A methionine at the edge of a helical surface lay at the heart of the site on ClpS, the bacterial ATP-dependent Clp protease adapter protein. Beside it ran an acidic loop, and against both sat a nanobody.

Target sequence: MHNEKGKNGDEYRHDAFIMPKMRSKLQKPKLYRVLLLDDDYTPMDFVIFVLKSFFKKNFEEAMHIMLSVHQNGVGECGIYNYEVAEMKIIQVRECARQNEHPLQCVMEWK

Starting nanobody: QVQLQESGGGLVQPGGSLRLSCAASGFLYGNAFMSWVRQAPGEGREWVSAINWNSGTTYYADSVKGRFTIARDNVKNTLYLLMDSLKSDDTAVYYCARIELTSSGRILRIIWGQGTQVTVSS

All structures, and every gain, loss or neutral effect described here, were estimated by computation rather than measured. Numbering is sequential along each chain, not by an antibody scheme.

At the start, the target's methionine, M44, was surrounded by binder F33 in CDR1 and I99, L101 and I107 in CDR3, while binder G105 hydrogen-bonded to it, backbone to backbone. The framework's W47 lay against target E60, M63, H64 and L67.

The first mutant, F33->W + I107->H, had a strongly negative predicted effect. Binder F33 had touched target M44 and D45, and I107 had touched target M44, M66 and H70. The mutant could not be placed reliably, and either the larger ring or the more polar histidine might have been responsible.

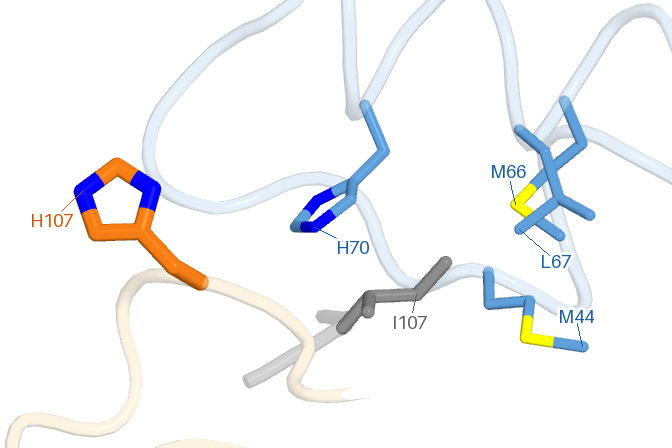
I107->H is overlaid on the earlier pose near target M44, M66 and H70, with the old side chain gray, the new one orange and target residues blue. Here and below, any dashes link polar atoms that lie close in one sampled model; the discussion ignores those that don't recur across predictions.

For R106->Y in CDR3, the predicted effect was also strongly negative. The arginine had hydrogen-bonded to the backbone of target D39 and rested on D40 and Y41. Tyrosine gave no dependable complex, suggesting that this acidic loop preferred a flexible, positively charged partner.

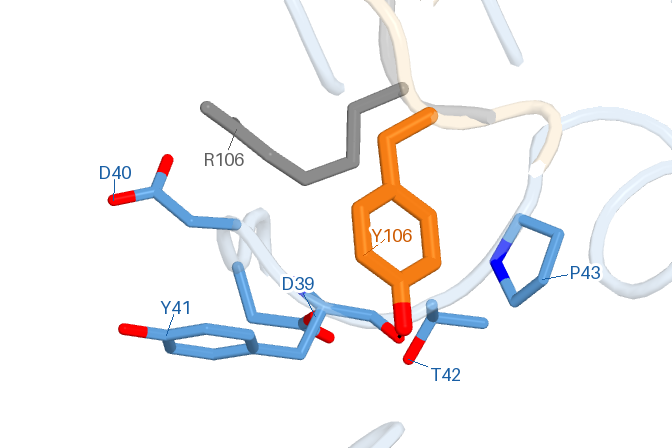
R106->Y is shown beside target D39, D40 and Y41.

Y59->W in CDR2 had a negative predicted effect. The binder's tyrosine had leaned on the target's F59, whereas with tryptophan the binding arrangement was uncertain. The bulkier ring may have fitted poorly.

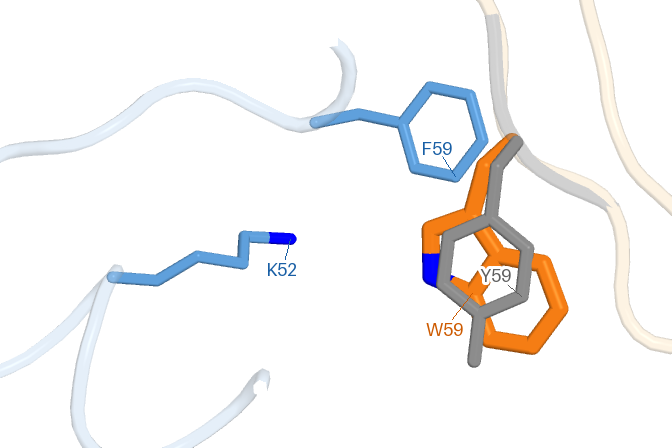
Y59->W is overlaid on the earlier pose near target K52 and F59.

The predicted effect of I99->R + I107->L was strongly negative. Both isoleucines had touched target M44, and no convincing interface remained. A charge in this nonpolar cluster was a plausible cause, although leucine's different shape could also have mattered.

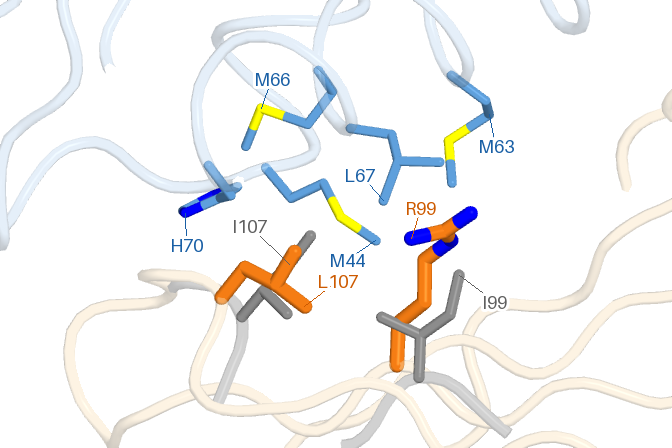
I99->R + I107->L is shown with target M44, M63, M66, L67 and H70.

With M34->E + R106->K, the predicted effect was positive, and this became the best design so far. Binder K106 kept the hydrogen bond to the backbone of target D39 and added a salt bridge to D38. Elsewhere, binder F33 reached target M63, and binder N52 hydrogen-bonded to target D45. Position 34 in CDR1 made no steady target contact before or after, so the lysine offered the readier explanation, but the two substitutions were not tested separately.

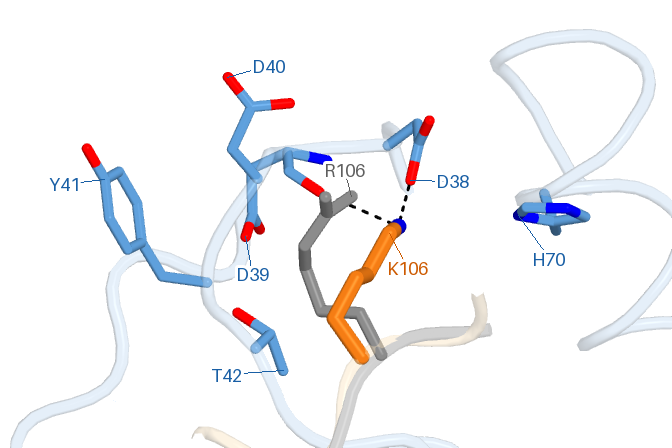
R106->K is shown beside target D38, D39 and D40.

I99->L + I107->S gave a negative predicted effect. Binder L99 touched target L67 instead of M44, and S107 kept none of the isoleucine's contacts. Although binder L108 reached target H70, G105 lost its backbone hydrogen bond and K106 both its polar links. Nonpolar packing had probably helped hold CDR3 in position.

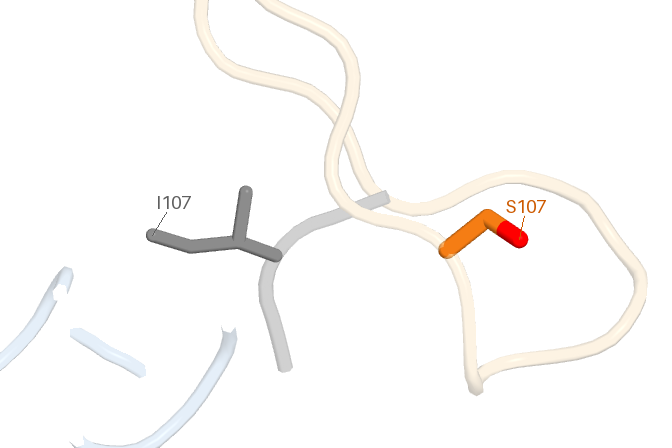
I107->S is shown with the old binder overlaid on the new pose and no target residue near enough to draw.

For F33->R, the predicted effect was strongly negative. The phenylalanine had nestled among target M44, I48 and M63, and its replacement left no reliable complex. Those nonpolar side chains presumably offered little compensation for taking a charge out of water.

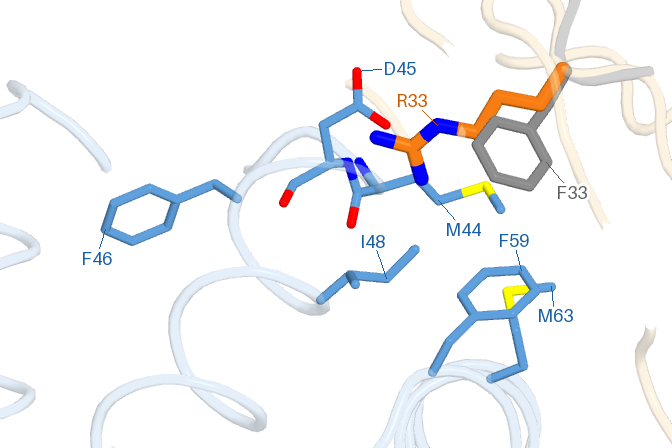
F33->R is overlaid on the earlier pose near target M44, I48 and M63.

N52->D in CDR2 was neutral in its predicted effect and was not kept. The hydrogen bond to target D45 disappeared, and the aspartate found no steady partner. That one bond therefore seemed dispensable in this design.

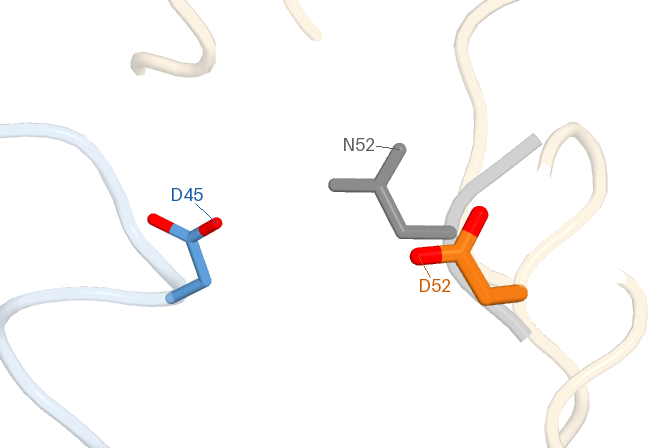
N52->D is shown with target D45.

A strongly negative predicted effect followed F33->D. The ring that had touched target M44, I48 and M63 gave way to a short acid, and the nanobody could not be docked with confidence. Since both charges fared badly here, lost hydrophobic packing was the likely common cause.

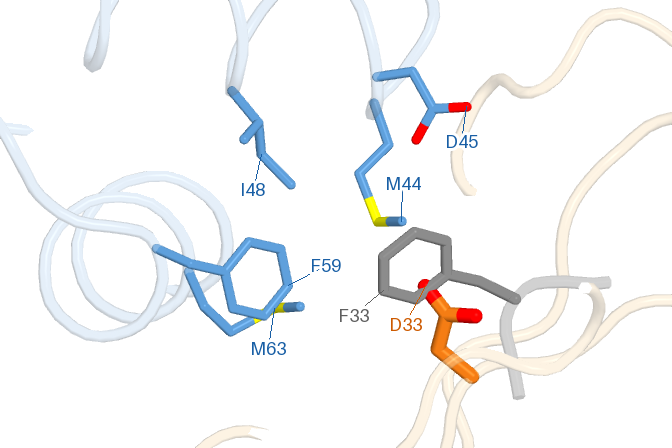
F33->D is shown among target M44, D45, I48 and M63.

K106->Y + I110->Y, both in CDR3, had a strongly negative predicted effect. The lysine had paired with target D38, while I110 had only grazed target L67. No trustworthy arrangement emerged, echoing the earlier tyrosine at 106, though added bulk at 110 might have contributed.

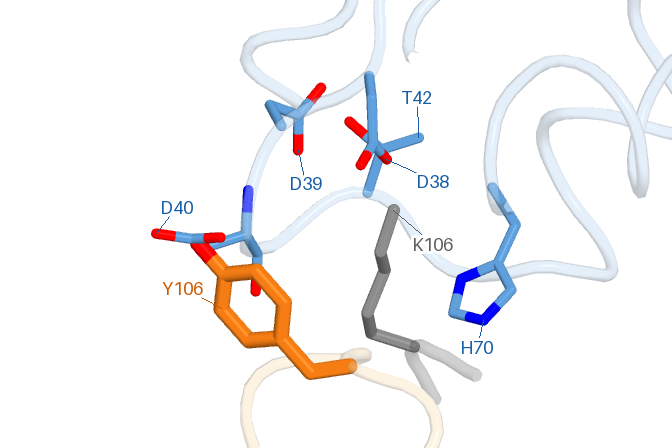
K106->Y is overlaid on the earlier pose near target D38, D39 and D40.

The predicted effect of I107->P was positive, and proline joined E34 and K106 in the best design so far. It kept contact with target M44 and H70 while giving up M66, and binder S104 gained a hydrogen bond to the backbone of target Y41. Proline restricts the backbone while still offering a nonpolar surface, so it may have steadied CDR3 in a suitable shape.

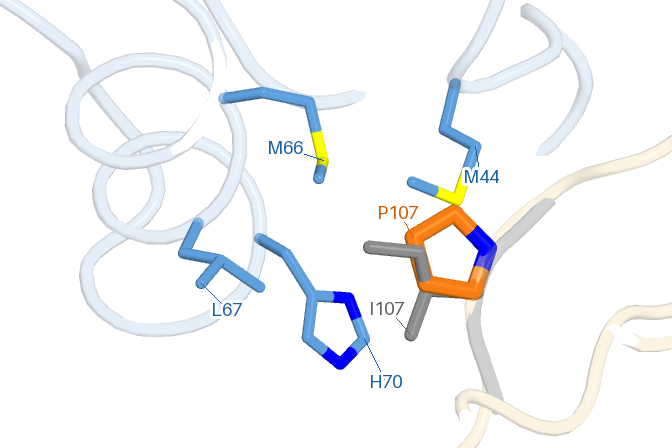
I107->P is shown with target M44, M66 and H70.

For Y59->V + S104->L, the predicted effect was negative. By now binder Y59 hydrogen-bonded to target D45 and touched I48 and F59; valine reached only target F59. In CDR3, leucine lost the serine's hydrogen bond and merely brushed target Y41 and P43. Binder F33 and N52 also lost contacts, and the cost could not be assigned to either substitution alone.

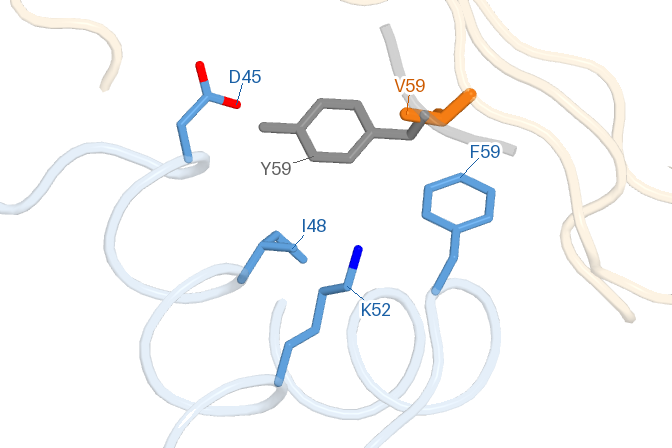
Y59->V is shown with target D45, I48 and F59.

T58->I + S104->Y produced a positive predicted effect, and both substitutions entered the best design so far. Binder Y104 lay against target Y41, trading a hydrogen bond for packing between aromatic residues. Binder S55 gained a hydrogen bond to target D45 and binder I110 settled onto target L67, while F33 lost target I48. Position 58 in CDR2 had no steady target contact in either form, though an indirect contribution remained possible.

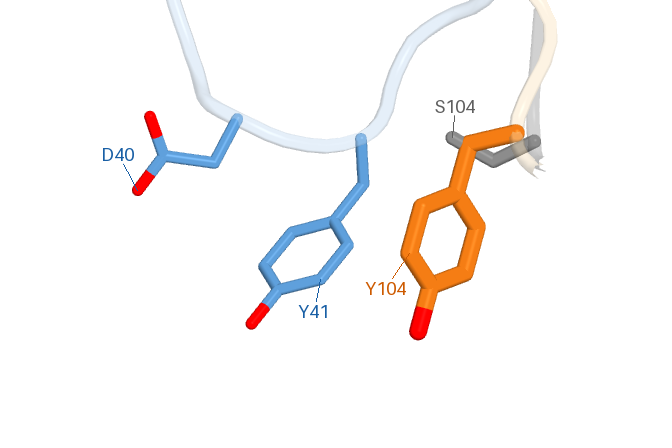
S104->Y is shown beside target D40 and Y41.

With T102->N in CDR3, the predicted effect was neutral, and threonine stayed. It had made no lasting contact, and asparagine only skimmed target D40, apparently too lightly to matter.

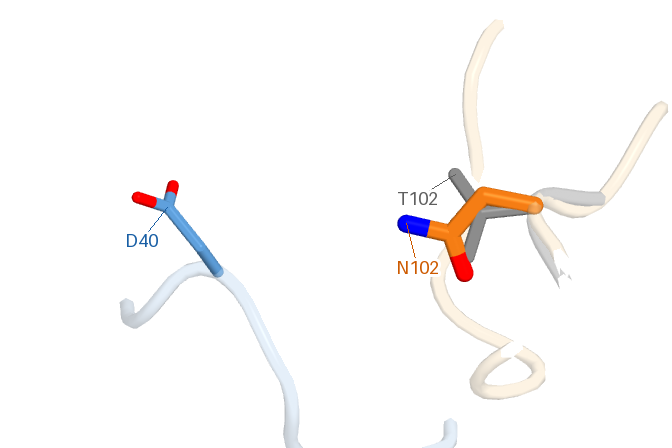
T102->N is shown with target D40.

The predicted effect of F33->W + S55->D was strongly negative. Binder F33 had touched target M44, F59 and M63, but tryptophan retained only M44. In CDR2, positions 55 and 52 both lost their hydrogen bonds to target D45, although Y104 gained one to the backbone of target D40. An oversized ring, repulsion between aspartates, or both could have explained the result.

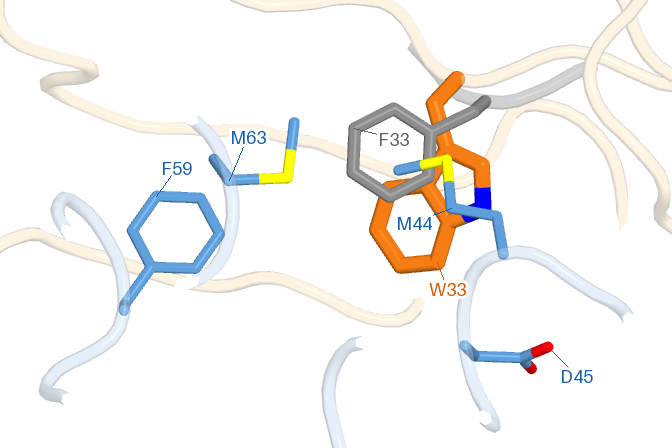
F33->W is shown among target M44, D45, F59 and M63.

Y59->L had a negative predicted effect. Leucine still touched target I48 and F59 and added K52, but could not hydrogen-bond to target D45, which gained binder T57 as a partner. Binder K65 came near the like-charged target K52, and the framework lost contacts with target H64. Hydrophobicity alone seemed unable to replace the tyrosine's shape and hydroxyl.

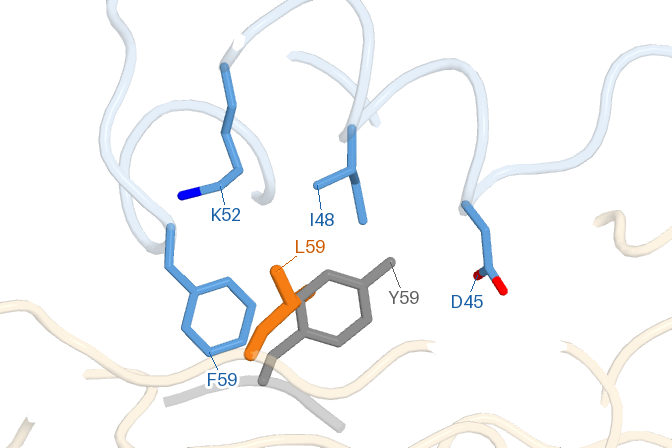
Y59->L is shown with target D45, I48, K52 and F59.

For F33->K + Y104->M, the predicted effect was strongly negative. One ring had met target M44, F59 and M63, the other target Y41, and without them no reliable complex was modelled. This agreed with the other charges tried at 33, although the methionine's share was unknown.

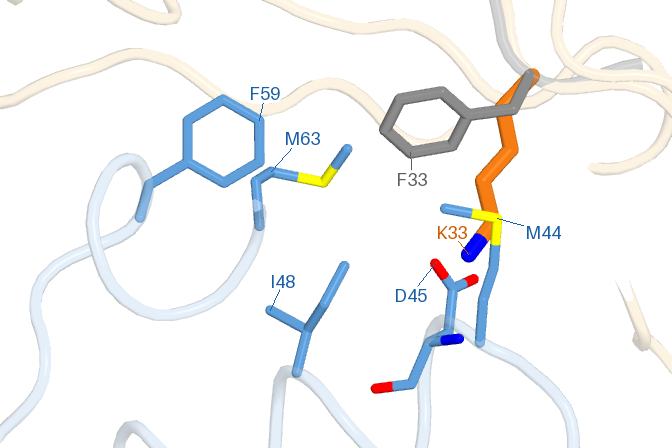
F33->K is overlaid on the earlier pose near target M44, F59 and M63.

Y59->D + I99->Y likewise had a strongly negative predicted effect, leaving the interface unresolved. Aspartate replaced a hydrogen-bond donor to target D45 with a like charge. Binder I99 had only lightly touched target M44, M63 and L67, but tyrosine might have crowded that space.

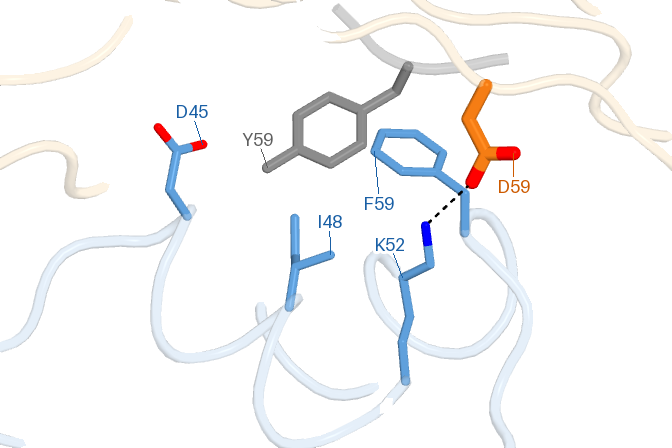
Y59->D is shown with target D45, I48 and F59.

The best design overall carried M34->E + T58->I + S104->Y + R106->K + I107->P. Their combined predicted effect relative to the start was strongly positive, and the interface was modelled with confidence.

Final nanobody: QVQLQESGGGLVQPGGSLRLSCAASGFLYGNAFESWVRQAPGEGREWVSAINWNSGTIYYADSVKGRFTIARDNVKNTLYLLMDSLKSDDTAVYYCARIELTSYGKPLRIIWGQGTQVTVSS

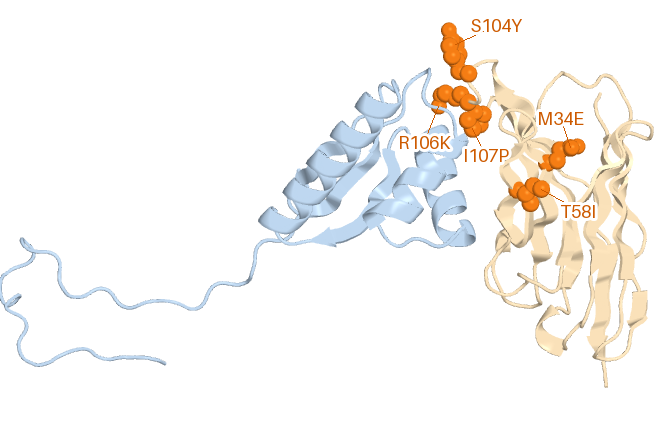
The final complex is shown with the target pale blue, the binder pale orange and the side chains that differ from the start as orange spheres.

The predictions favored a nonpolar enclosure for target M44: phenylalanine at binder position 33, leucine at 101 and proline at 107, alongside the backbone hydrogen bond from G105. At the target's acidic loop, the preferred design offered lysine at 106 to D38 and D39, and tyrosine at 104 to Y41. Tyrosine at binder position 59 outperformed every replacement, combining packing on target I48 and F59 with a hydrogen bond to D45, which the binder's uncharged N52 and S55 also engaged. Framework W47 covered the neighboring helical surface, although, like L101 and G105, it was never varied.

The predictions disfavored charge at binder position 33, tyrosine at 106, and larger or aliphatic side chains at 59. Evidence from paired substitutions also argued, less directly, against tryptophan at 33, acids at 55 or 59, large residues at 99 and polar residues at 107.